# Side-chain replacements in a minibinder against a Nitrosomonas ParB/Sulfiredoxin domain-containing protein

The surface this binder covered lay mostly on the C-terminal helices of the target, a ParB/Sulfiredoxin domain-containing protein from Nitrosomonas. It was a broad hydrophobic face, rich in leucine and phenylalanine and bordered by lysines and glutamates. All structures and binding effects described here were computed, not measured.

Target sequence: MKNSTKNNIIKVSSLELDLNLIDEDPDQPRTEFDPVRLQELSDTIRLRGVKTPISVHPHPKIEGRFILNHGARRFRASLLAKKKTIPAFIDTDYSKVDQIIENLQRDALTPREIADFIGYQYSKGFRNVEISKMIGKSPAFVSQHYLLLNLPKSIAAVFDAGRTQDVIVINSLVNAFKEAPEIVIDWLNNSEQEITRGSVKILRQFIKTEGKQIVETNSEPNTKTPNSKKKENKLYYSTDELLFLLNKFHKKIDSQNQFLAKALDNLTKQERNNLSTLLDKLVNFAKE

Starting binder: MSEKERRKDFFKTLAEFMYQLTSIMSRDGLISDEEAEEFYEMIVVIKKLNSARLMKEFIKILFN

Computed backbone of the complex, before any changes:
């Protein structure tokens, strides 16, 4: 490729760079190319060379080596063609951060790729707030994606199998796992269980209820006689459980009838209007 | 106006009614904090339902 040669133009020069000095970025996923198409490019390169320079930047730790920015097809095809050198532009102002930010804003990165970048920034000593500013995302976004680097095995399997790709759902599962790992594992083992924000919220409510009933006491004929109900392990709400709970709610209203009537007399005008409107709508559904 | 929209509106309306009534009962001490929390957790689930069968059963419980 030829650039213009006018006097007052700032020139960017390429040079022939030894292919042995160039590494693909070990921190980015390796792009897979069609072997047939790659061989076709290699055949062309063998005859004509590479016309458009690749882009590299100096290796941050190893003097004299370079990391590929752009041109992975040309780079790999040149290796297949057994070339010794390739025309390259050395970008001394290159920032891997700028490439990641561009891809983030185009939604071109997977949650795992985002997590890997965030982990790398933490390893360099950056804090959550600094990383959030760097990529133009909230601190919550940064912490939620960082969590993907240390998933429990059972949750990692769900994420890797694609049963969910929602980072919010994964974060909720990890929090549930911290509280009740055996319950979460059993819940995840049900392959028919949908994994959504709603279903995980139900799972977490079940775990919270079980956690509130911590004390178990055995009734034995020896020196201990306190009787405590053993809490049932429940992984989700069934239809029958919902009907039971609605009946419990209805019976509570009936049992509090006279006191509830007094509480209803003390409502503000807005509260009374809201309840009346809702009740009228419910009655209309029943009349169907 | 579709049956699906009607069912969603029923469960959203029921959830809001139960929420406000639970809040009033809790404020006035007619239910314990544990009972209120149990009802709030159920209300979250009810809000997201869209089942013709459950709608019929819920109407029976509430207006039977």
């Amino acid at each position: 490729m030829k650039n213009s040669t006018k006097n007052n133009i700032i020139k960017v020069s390429s040079l022939e760079l030894d292919l042995n000095l160039i590494d693909e970025d070990p921190d980015q996923p390796r792009t897979e190319f069609d072997p047939v198409r790659l061989q076709e490019l290699s055949d062309t390169i063998r005859l004509r060379g590479v016309k458009t320079p690749i882009s590299v930047h100096p290796h941050p730790k190893i003097e004299g080596r370079f990391i590929l920015n752009h041109g992975a097809r040309r780079f790999r095809a040149s290796l297949l063609a057994k070339k010794k050198t390739i025309p390259a532009f050395i970008d001394t102002d290159y920032s891997k951060v700028d490439q990641i930010i561009e891809n983030l804003q185009r939604d071109a990165l997977t949650p795992r790729e985002i997590a890997d970048f965030i982990g790398y920034q933490y390893s360099k000593g950056f804090r959550n707030v600094e990383i959030s500013k760097m990529i133009g995302k909230s601190p919550a976004f940064v912490s939620q994606h960082y969590l993907l680097l240390n998933l429990p095995k059972s949750i990692a399997a769900v994420f890797d199998a694609g049963r969910t790709q929602d980072v919010i759902v994964i974060n909720s599962l990890v929090n549930a796992f911290k509280e009740a790992p055996e319950i979460v594992i059993d819940w995840l083992n049900n392959s028919e269980q949908e994994i959504t924000r709603g279903s995980v919220k139900i799972l977490r409510q079940f775990i919270k209820t079980e956690g509130k009933q911590i004390v178990e006491t055995n009734s034995e004929p020896n020196t201990k006689t306190p009787n405590s109900k053993k809490k049932e392990n429940k992984l989700y709400y069934s239809t029958d459980e919902l009907l039971f709970l609605l009946n419990k709610f209805h019976k509570k209203i009936d049992s509090q009838n006279q006191f509830l009537a007094k509480a209803l007399d003390n409502l503000t005008k807005q509260e009374r209007n809201n309840l009346s409107t809702l009740l009228d709508k419910l009655v209309n559904f029943a009349k169907e | 106006m579709s049956e699906k929209e009607r069912r969603k509106d029923f469960f959203k309306t029921l959830a809001e009614f139960m929420y406000q009534l639970t809040s009033i009962m809790s404020r006035d001490g007619l239910i314990s904090d544990e009972e209120a929390e149990e009802f709030y957790e159920m209300i979250v689930v009810i809000k997201k339902l869209n089942s013709a069968r459950l709608m019929k059963e819920f109407i029976k419980i509430l207006f039977n």

The binder had three helices and 64 residues, so any higher residue number belongs to the target. Helix 1 laid F10, L14 and F17 against the target patch formed by L275, L278, L279, L282 and F285. Helix 2 met target L242, L245 and F249, while helix 3 reached from L243 and L246 across to A286. Salt bridges lined the edges. A script chose the replacements, and each trial was built on the running best and compared with it.

## Trial 1: F39M/E57L/I59M

F39M/E57L/I59M made the modelled interaction much weaker, so the starting design stayed. Binder F39 had rested against target K248 and F249, whereas methionine reached only F249. L57 kept the glutamate's contact with target L243, and M59 added F285 to its contact with A286. Elsewhere, binder L62 came away from L246.

A flexible thioether may have been a poor substitute for a broad, rigid ring, although the trial could not separate the three replacements.

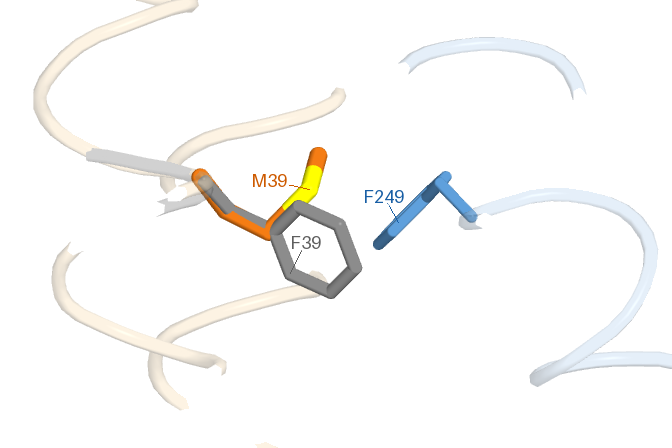
F39M beside target F249, with the old binder laid onto the new pose, the old side chain in gray, the new one in orange and the target in blue. Only one of the repeated predictions is pictured each time, with dashes for its possible hydrogen bonds; the text goes by what most predictions agree on, which may be fewer bonds.

## Trial 2: Q20H/F58M

With Q20H/F58M, the modelled interaction got stronger, and both replacements were carried forward. On helix 1, Q20 had leaned on target L275, and histidine instead formed a hydrogen bond to N274. On helix 3, M58 touched L243 and L246 as the phenylalanine had. Binder R6 lost its hydrogen bond to the backbone of F285.

The gain could have come from the new polar contact, from methionine fitting more easily between the leucines, or from both.

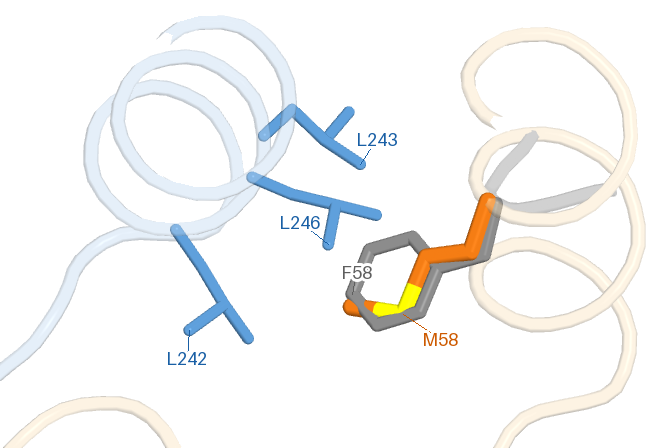
F58M among target L242, L243 and L246, with the old binder laid onto the new pose.

## Trial 3: F39H

The single replacement F39H weakened the modelled interaction and was dropped. Like methionine earlier, histidine held on to target F249 but lost K248. The binder also shifted, and its M42 no longer reached L246.

Here the effect belonged to one position. A lysine has a long hydrocarbon stem beneath its charge, and phenylalanine probably covered that stem and the neighbouring ring better than the smaller, more polar imidazole could.

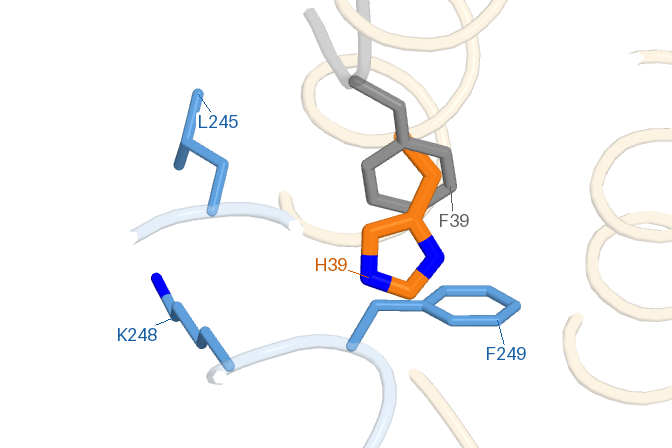
F39H with target L245, K248 and F249.

## Trial 4: L14Y/Y19L/M42R

L14Y/Y19L/M42R left the modelled interaction far weaker than that of the running best. Y14 retained the leucine's contact with target L282, reached L246 and hydrogen-bonded to H250. Position 19 had no steady partner before or after. On helix 2, M42 had covered L245 and L246; arginine kept L245 but traded L246 for Y237, to which it made a hydrogen bond.

The pose moved. Despite some gains elsewhere, binder H20 lost its bond to N274, V45 left L242 and M58 left L243. The new hydrogen bonds may not have repaid the cost of bringing bulky polar groups into a hydrophobic region.

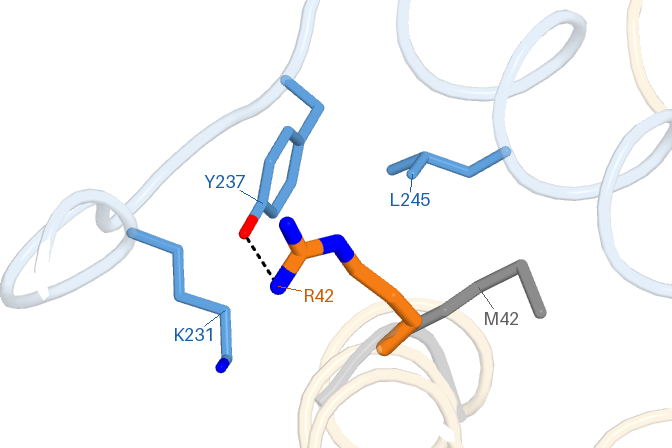
M42R near target K231, Y237 and L245, with the old binder laid onto the new pose.

## Trial 5: D28N

D28N strengthened the modelled interaction and joined the running best. At the end of helix 1, both aspartate and asparagine touched target A263, so the contacts did not explain the gain. The two side chains are nearly the same size, and one plausible reading is that a neutral amide was easier than a carboxylate to shield from water beside a nonpolar surface.

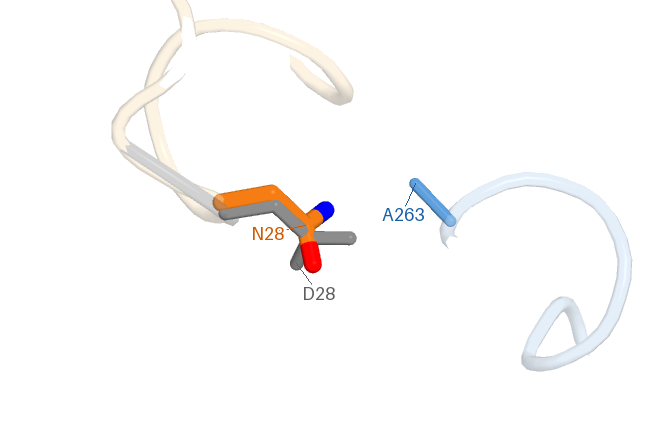
D28N next to target A263.

## Trial 6: F10N/F17H/L49F

After F10N/F17H/L49F, the modelled interaction was much weaker, and the variant was discarded. In the running best, F10 had lain against target L282 and F285, F17 had nestled among L275, L278, L279 and L282, and loop residue L49 had touched L242.

The variant could not be placed reliably on the target, so its contacts were unknown. Putting a polar histidine into that leucine cluster was a reasonable suspect, but either accompanying replacement could have contributed.

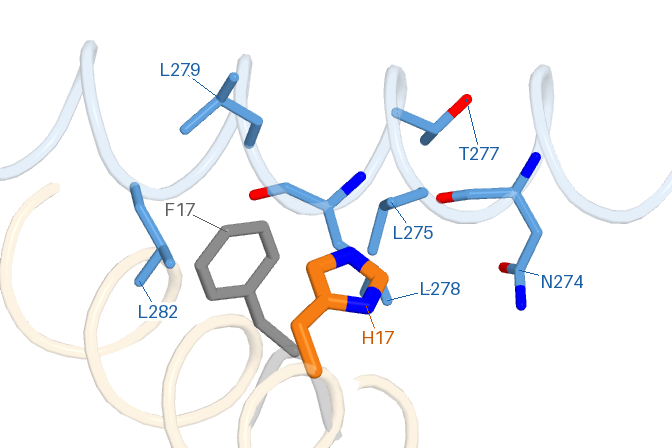
F17H near target L275, L278, L279 and L282, with the variant laid onto the earlier design's pose.

## Trial 7: E35D/L54S/I61M

E35D/L54S/I61M produced a far weaker modelled interaction and was not kept. D35 preserved the salt bridge to target K252, and M61 met L243, L246 and N247 just as isoleucine had. The clearest change was at position 54 on helix 3, where leucine had covered T239 and L243 and serine offered only a hydrogen bond to T239.

Binder R53 gained contact with T239, while M58 exchanged L243 for L242. Thinner hydrophobic cover over target L243 was a possible cause of the loss.

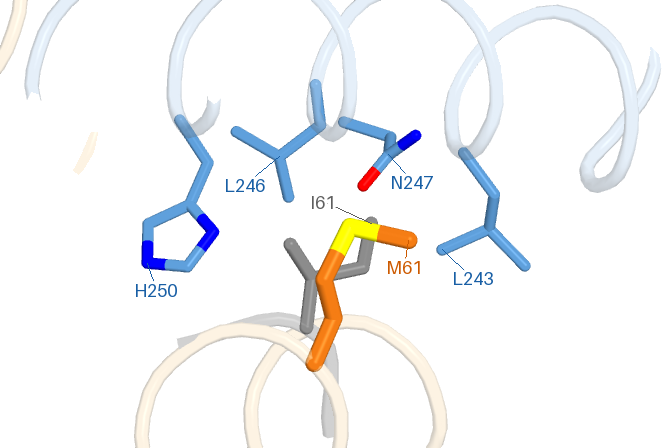
I61M with target L243, L246, N247 and H250.

## Trial 8: F10G/L49W/R53H

Combining F10G/L49W/R53H weakened the modelled interaction greatly, leaving the running best in place. Glycine retained almost none of F10's contact with target L282 and F285. W49 gave up the leucine's hold on L242 and only grazed Y237 and T239, while H53 lost the arginine's faint contact with T239.

In the shifted pose, binder M42 reached F249 and I61 reached H250, but L54, M55 and M58 lost T239, F285 and L243, respectively. Glycine tends to destabilize helices, and tryptophan may have been too large for the leucine's place; either could have unsettled the fit.

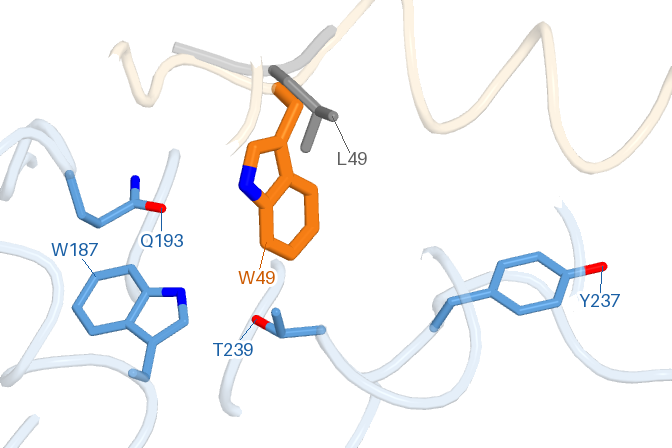
L49W near target W187, Q193, Y237 and T239, with the old binder laid onto the new pose.

## Trial 9: L30K/I31A

L30K/I31A left the modelled interaction about the same, so neither replacement was adopted. In the loop after helix 1, L30 had touched target Q256, F259 and L260. Lysine kept Q256 and F259 and gained a backbone hydrogen bond with K252. A31 only brushed K252, which isoleucine had contacted more fully.

The binder resettled, bringing H20 against L275, I24 against F259 and M25 from F249 to K252, while N28 left A263. The lysine's stem apparently did part of the leucine's job, and gains and losses may have cancelled.

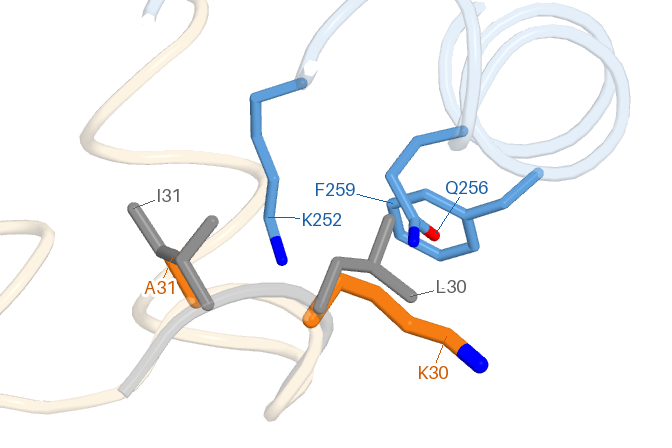
L30K and I31A with target K252, Q256 and F259, with the old binder laid onto the new pose.

## Trial 10: E35Q/F39L

With E35Q/F39L, the modelled interaction became much weaker, and the pair was set aside. Neutral Q35 could not maintain the salt bridge to target K252 and scarcely reached it. L39 kept F249 but lost K248, and binder M25 parted from I253.

Methionine, histidine and leucine had now all failed to preserve the K248 contact, suggesting that position 39 needed phenylalanine's shape as well as its hydrophobicity. The broken salt bridge may have added to the cost.

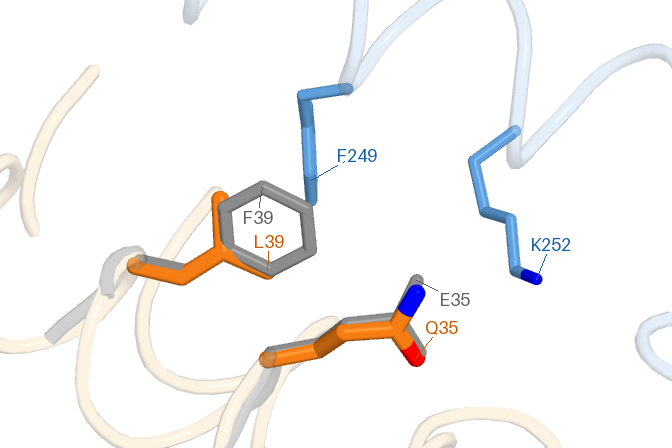
F39L and E35Q beside target F249 and K252, with the old binder laid onto the new pose.

## Trial 11: R6L/M18F

R6L/M18F gave a weaker modelled interaction and was not carried forward. L6 still touched target F285 but lost the arginine's contact and salt bridge with E288. F18 met the same L246 and F249 as methionine. Elsewhere, binder M42 gained F249, while I59 lost F285 and L62 lost L246.

The missing charge pair could have mattered, as could a rigid ring at position 18 crowding helix 3.

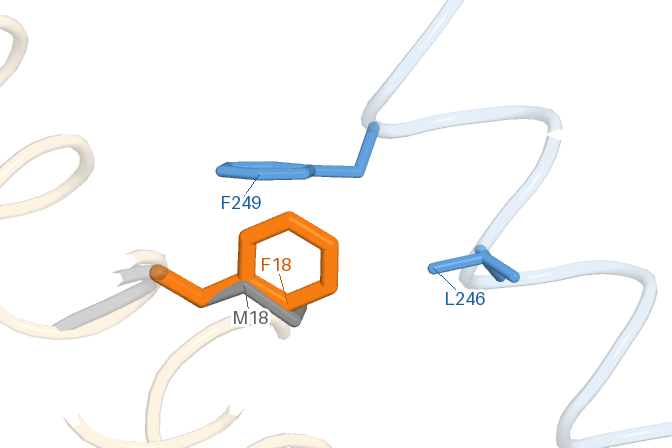
M18F against target L246 and F249, with the old binder laid onto the new pose.

## Trial 12: E16S/V45D/E57K

E16S/V45D/E57K made the modelled interaction stronger and became the running best. S16 and K57 kept the glutamates' contacts with target L278 and L243, respectively. On helix 2, V45 had touched Y237 and L242. Aspartate lay against L235, Y236 and L242 and formed hydrogen bonds to the backbone of Y236 and Y237.

The pose shifted, with binder Y19 now hydrogen-bonding to Q193, E41 hydrogen-bonding to Y237 and Y40 touching I202. Loops often expose backbone NH groups that suit a carboxylate, so D45 offered an attractive explanation. It was not tested alone, however, and removing the two glutamates may also have helped.

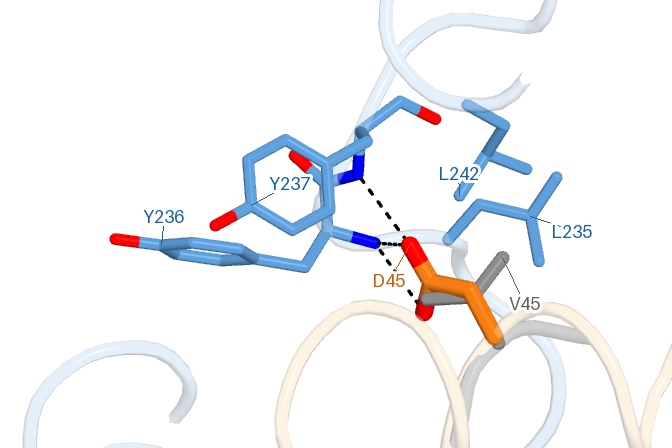
V45D with target L235, Y236, Y237 and L242, with the old binder laid onto the new pose.

## Trial 13: Y19L/V44S

Under Y19L/V44S, the modelled interaction was essentially unchanged, and the running best stood. L19 lost the tyrosine's hydrogen bond to target Q193, and S44 lost the valine's marginal contact with I202. Binder H20 swapped its bond to N274 for contact with L275, while I24 left L264 and Y40 left I202.

That these losses cost so little suggested that the contacts around Q193 and I202 were peripheral.

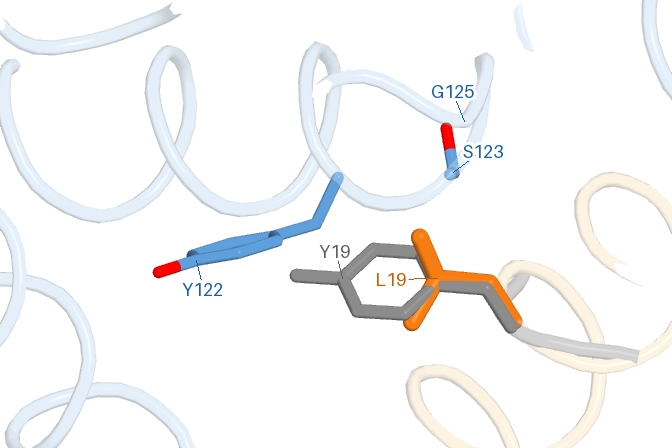
Y19L with target Y122, S123 and G125, with the old binder laid onto the new pose.

## Trial 14: F10H

F10H made no appreciable difference to the modelled interaction, so phenylalanine stayed. Histidine kept target F285 but lost L282. As the pose adjusted, binder I59 reached L282, T13 reached F285 and L62 reached F249. Meanwhile, R6 no longer lay against F285 and E288, and D9 lost its salt bridge to K281.

Position 10 thus tolerated the same ring exchange that had been costly at position 39, perhaps because neighbouring side chains could take over some of its work.

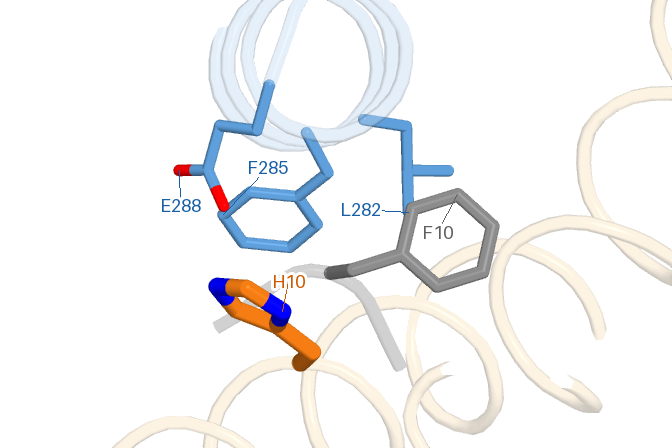
F10H beside target L282, F285 and E288.

## Trial 15: M58Y/I59Y

The pair M58Y/I59Y sharply weakened the modelled interaction and was dropped. Y58 added target L242 to the methionine's contacts with L243 and L246, while Y59 kept A286 but lost F285. Binder F63 exchanged A286 for L279, R6 regained its hydrogen bond to the F285 backbone, and Y19 and Y40 lost Q193 and I202, respectively.

Adjacent tyrosines may have been too bulky for helix 3 to sit well. That reading fitted the earlier gain when F58 became methionine, though neither trial isolated position 58.

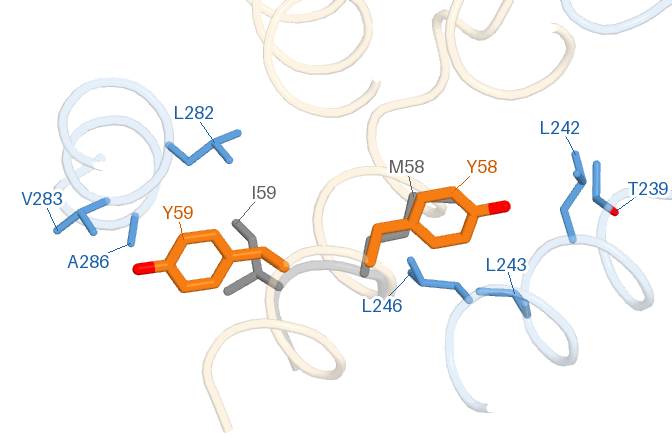
M58Y and I59Y among target L242, L243, L246, L282, V283 and A286.

## Trial 16: F17Y/Y19R/L30S

F17Y/Y19R/L30S resulted in a much weaker modelled interaction, and none of the replacements was retained. Y17 occupied the same cluster of target L275, L278, L279 and L282 as phenylalanine. R19 lost the bond to Q193. S30 gave up the leucine's contacts with Q256, F259 and L260 and its backbone hydrogen bond to Q256, merely skimming K252 and F259.

The binder shifted, losing the hydrogen bonds from T13 to K281 and H20 to N274, along with I24's contact with L264. Since Q193 had been dispensable before, likelier causes were a hydroxyl buried among leucines and a loop side chain too short to cover its patch.

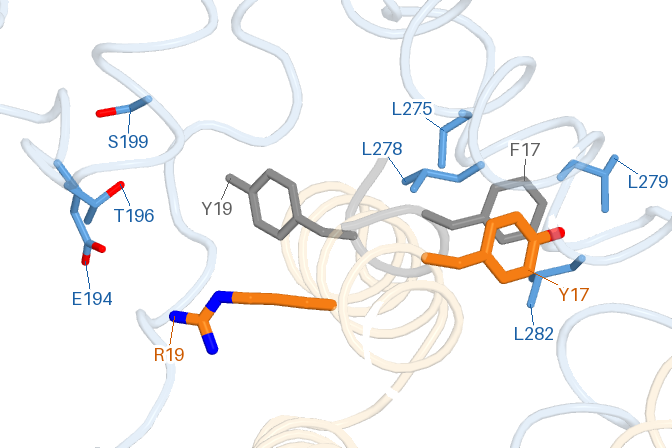
F17Y and Y19R with target E194, T196, S199, L275, L278, L279 and L282.

## Trial 17: Y40F

With Y40F, the modelled interaction held roughly steady, and tyrosine was retained. On helix 2, Y40 had touched target G198 and I202, whereas phenylalanine found no lasting partner. Binder Y19 also lost its hydrogen bond to Q193. As in trial 13, this outlying patch appeared to contribute little.

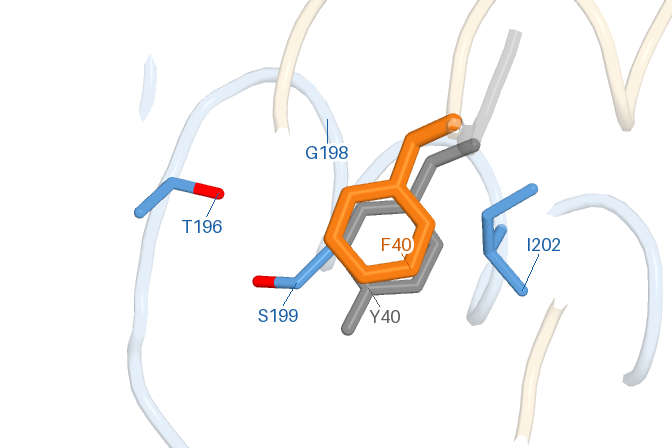
Y40F near target T196, G198, S199 and I202.

## The overall best design

The best design came from trial 12 and carried E16S/Q20H/D28N/V45D/E57K/F58M. Its modelled interaction was much stronger than that of the starting binder, and its interface was predicted with confidence.

Final sequence: MSEKERRKDFFKTLASFMYHLTSIMSRNGLISDEEAEEFYEMIVDIKKLNSARLMKKMIKILFN

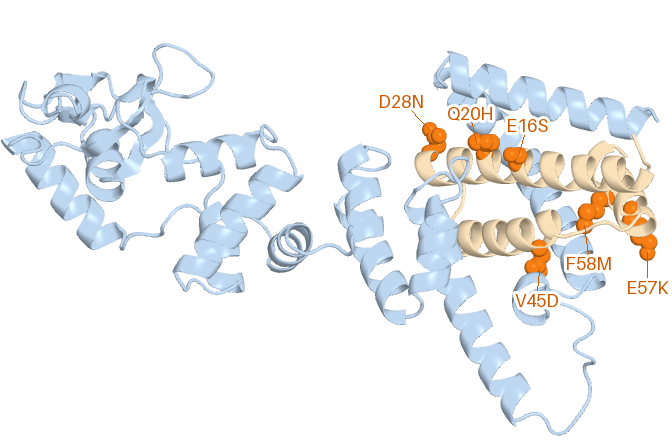
The whole final complex, with the target in pale blue, the binder in pale orange and the side chains that differ from the start as orange spheres.

## What this target wants from a binder

The predictions favored a continuous hydrophobic face: binder F17 in the leucine cluster around target L278, M18 and M42 over L246 and F249, L54 against L243, and F39 spanning K248 and F249. The case for phenylalanine at position 39 was the most direct, while the others rested on contacts and combined replacements. Position 30 appeared to need a side chain long enough to reach target Q256 and F259, and position 58 was best served by methionine among the combinations tried.

Around that face, the predictions favored well-placed polar groups. Neutral N28 beside target A263 was the only gain traced to a single replacement. H20 near N274 and D45 against the backbone of Y236 and Y237 belonged to favorable combinations, and the best design kept the salt bridges from binder R6 to E288 and E35 to K252. There was some freedom at binder positions 19, 31, 40 and 44, and position 10 accepted histidine.

The changes to avoid, by these predictions, were histidine at position 39 and combinations that put polar groups into the hydrophobic face, cut its side chains down to serine or glycine, or loaded helix 3 with bulky rings. Extra hydrogen bonds did not rescue the modelled interaction when hydrophobic cover around target L243 was lost.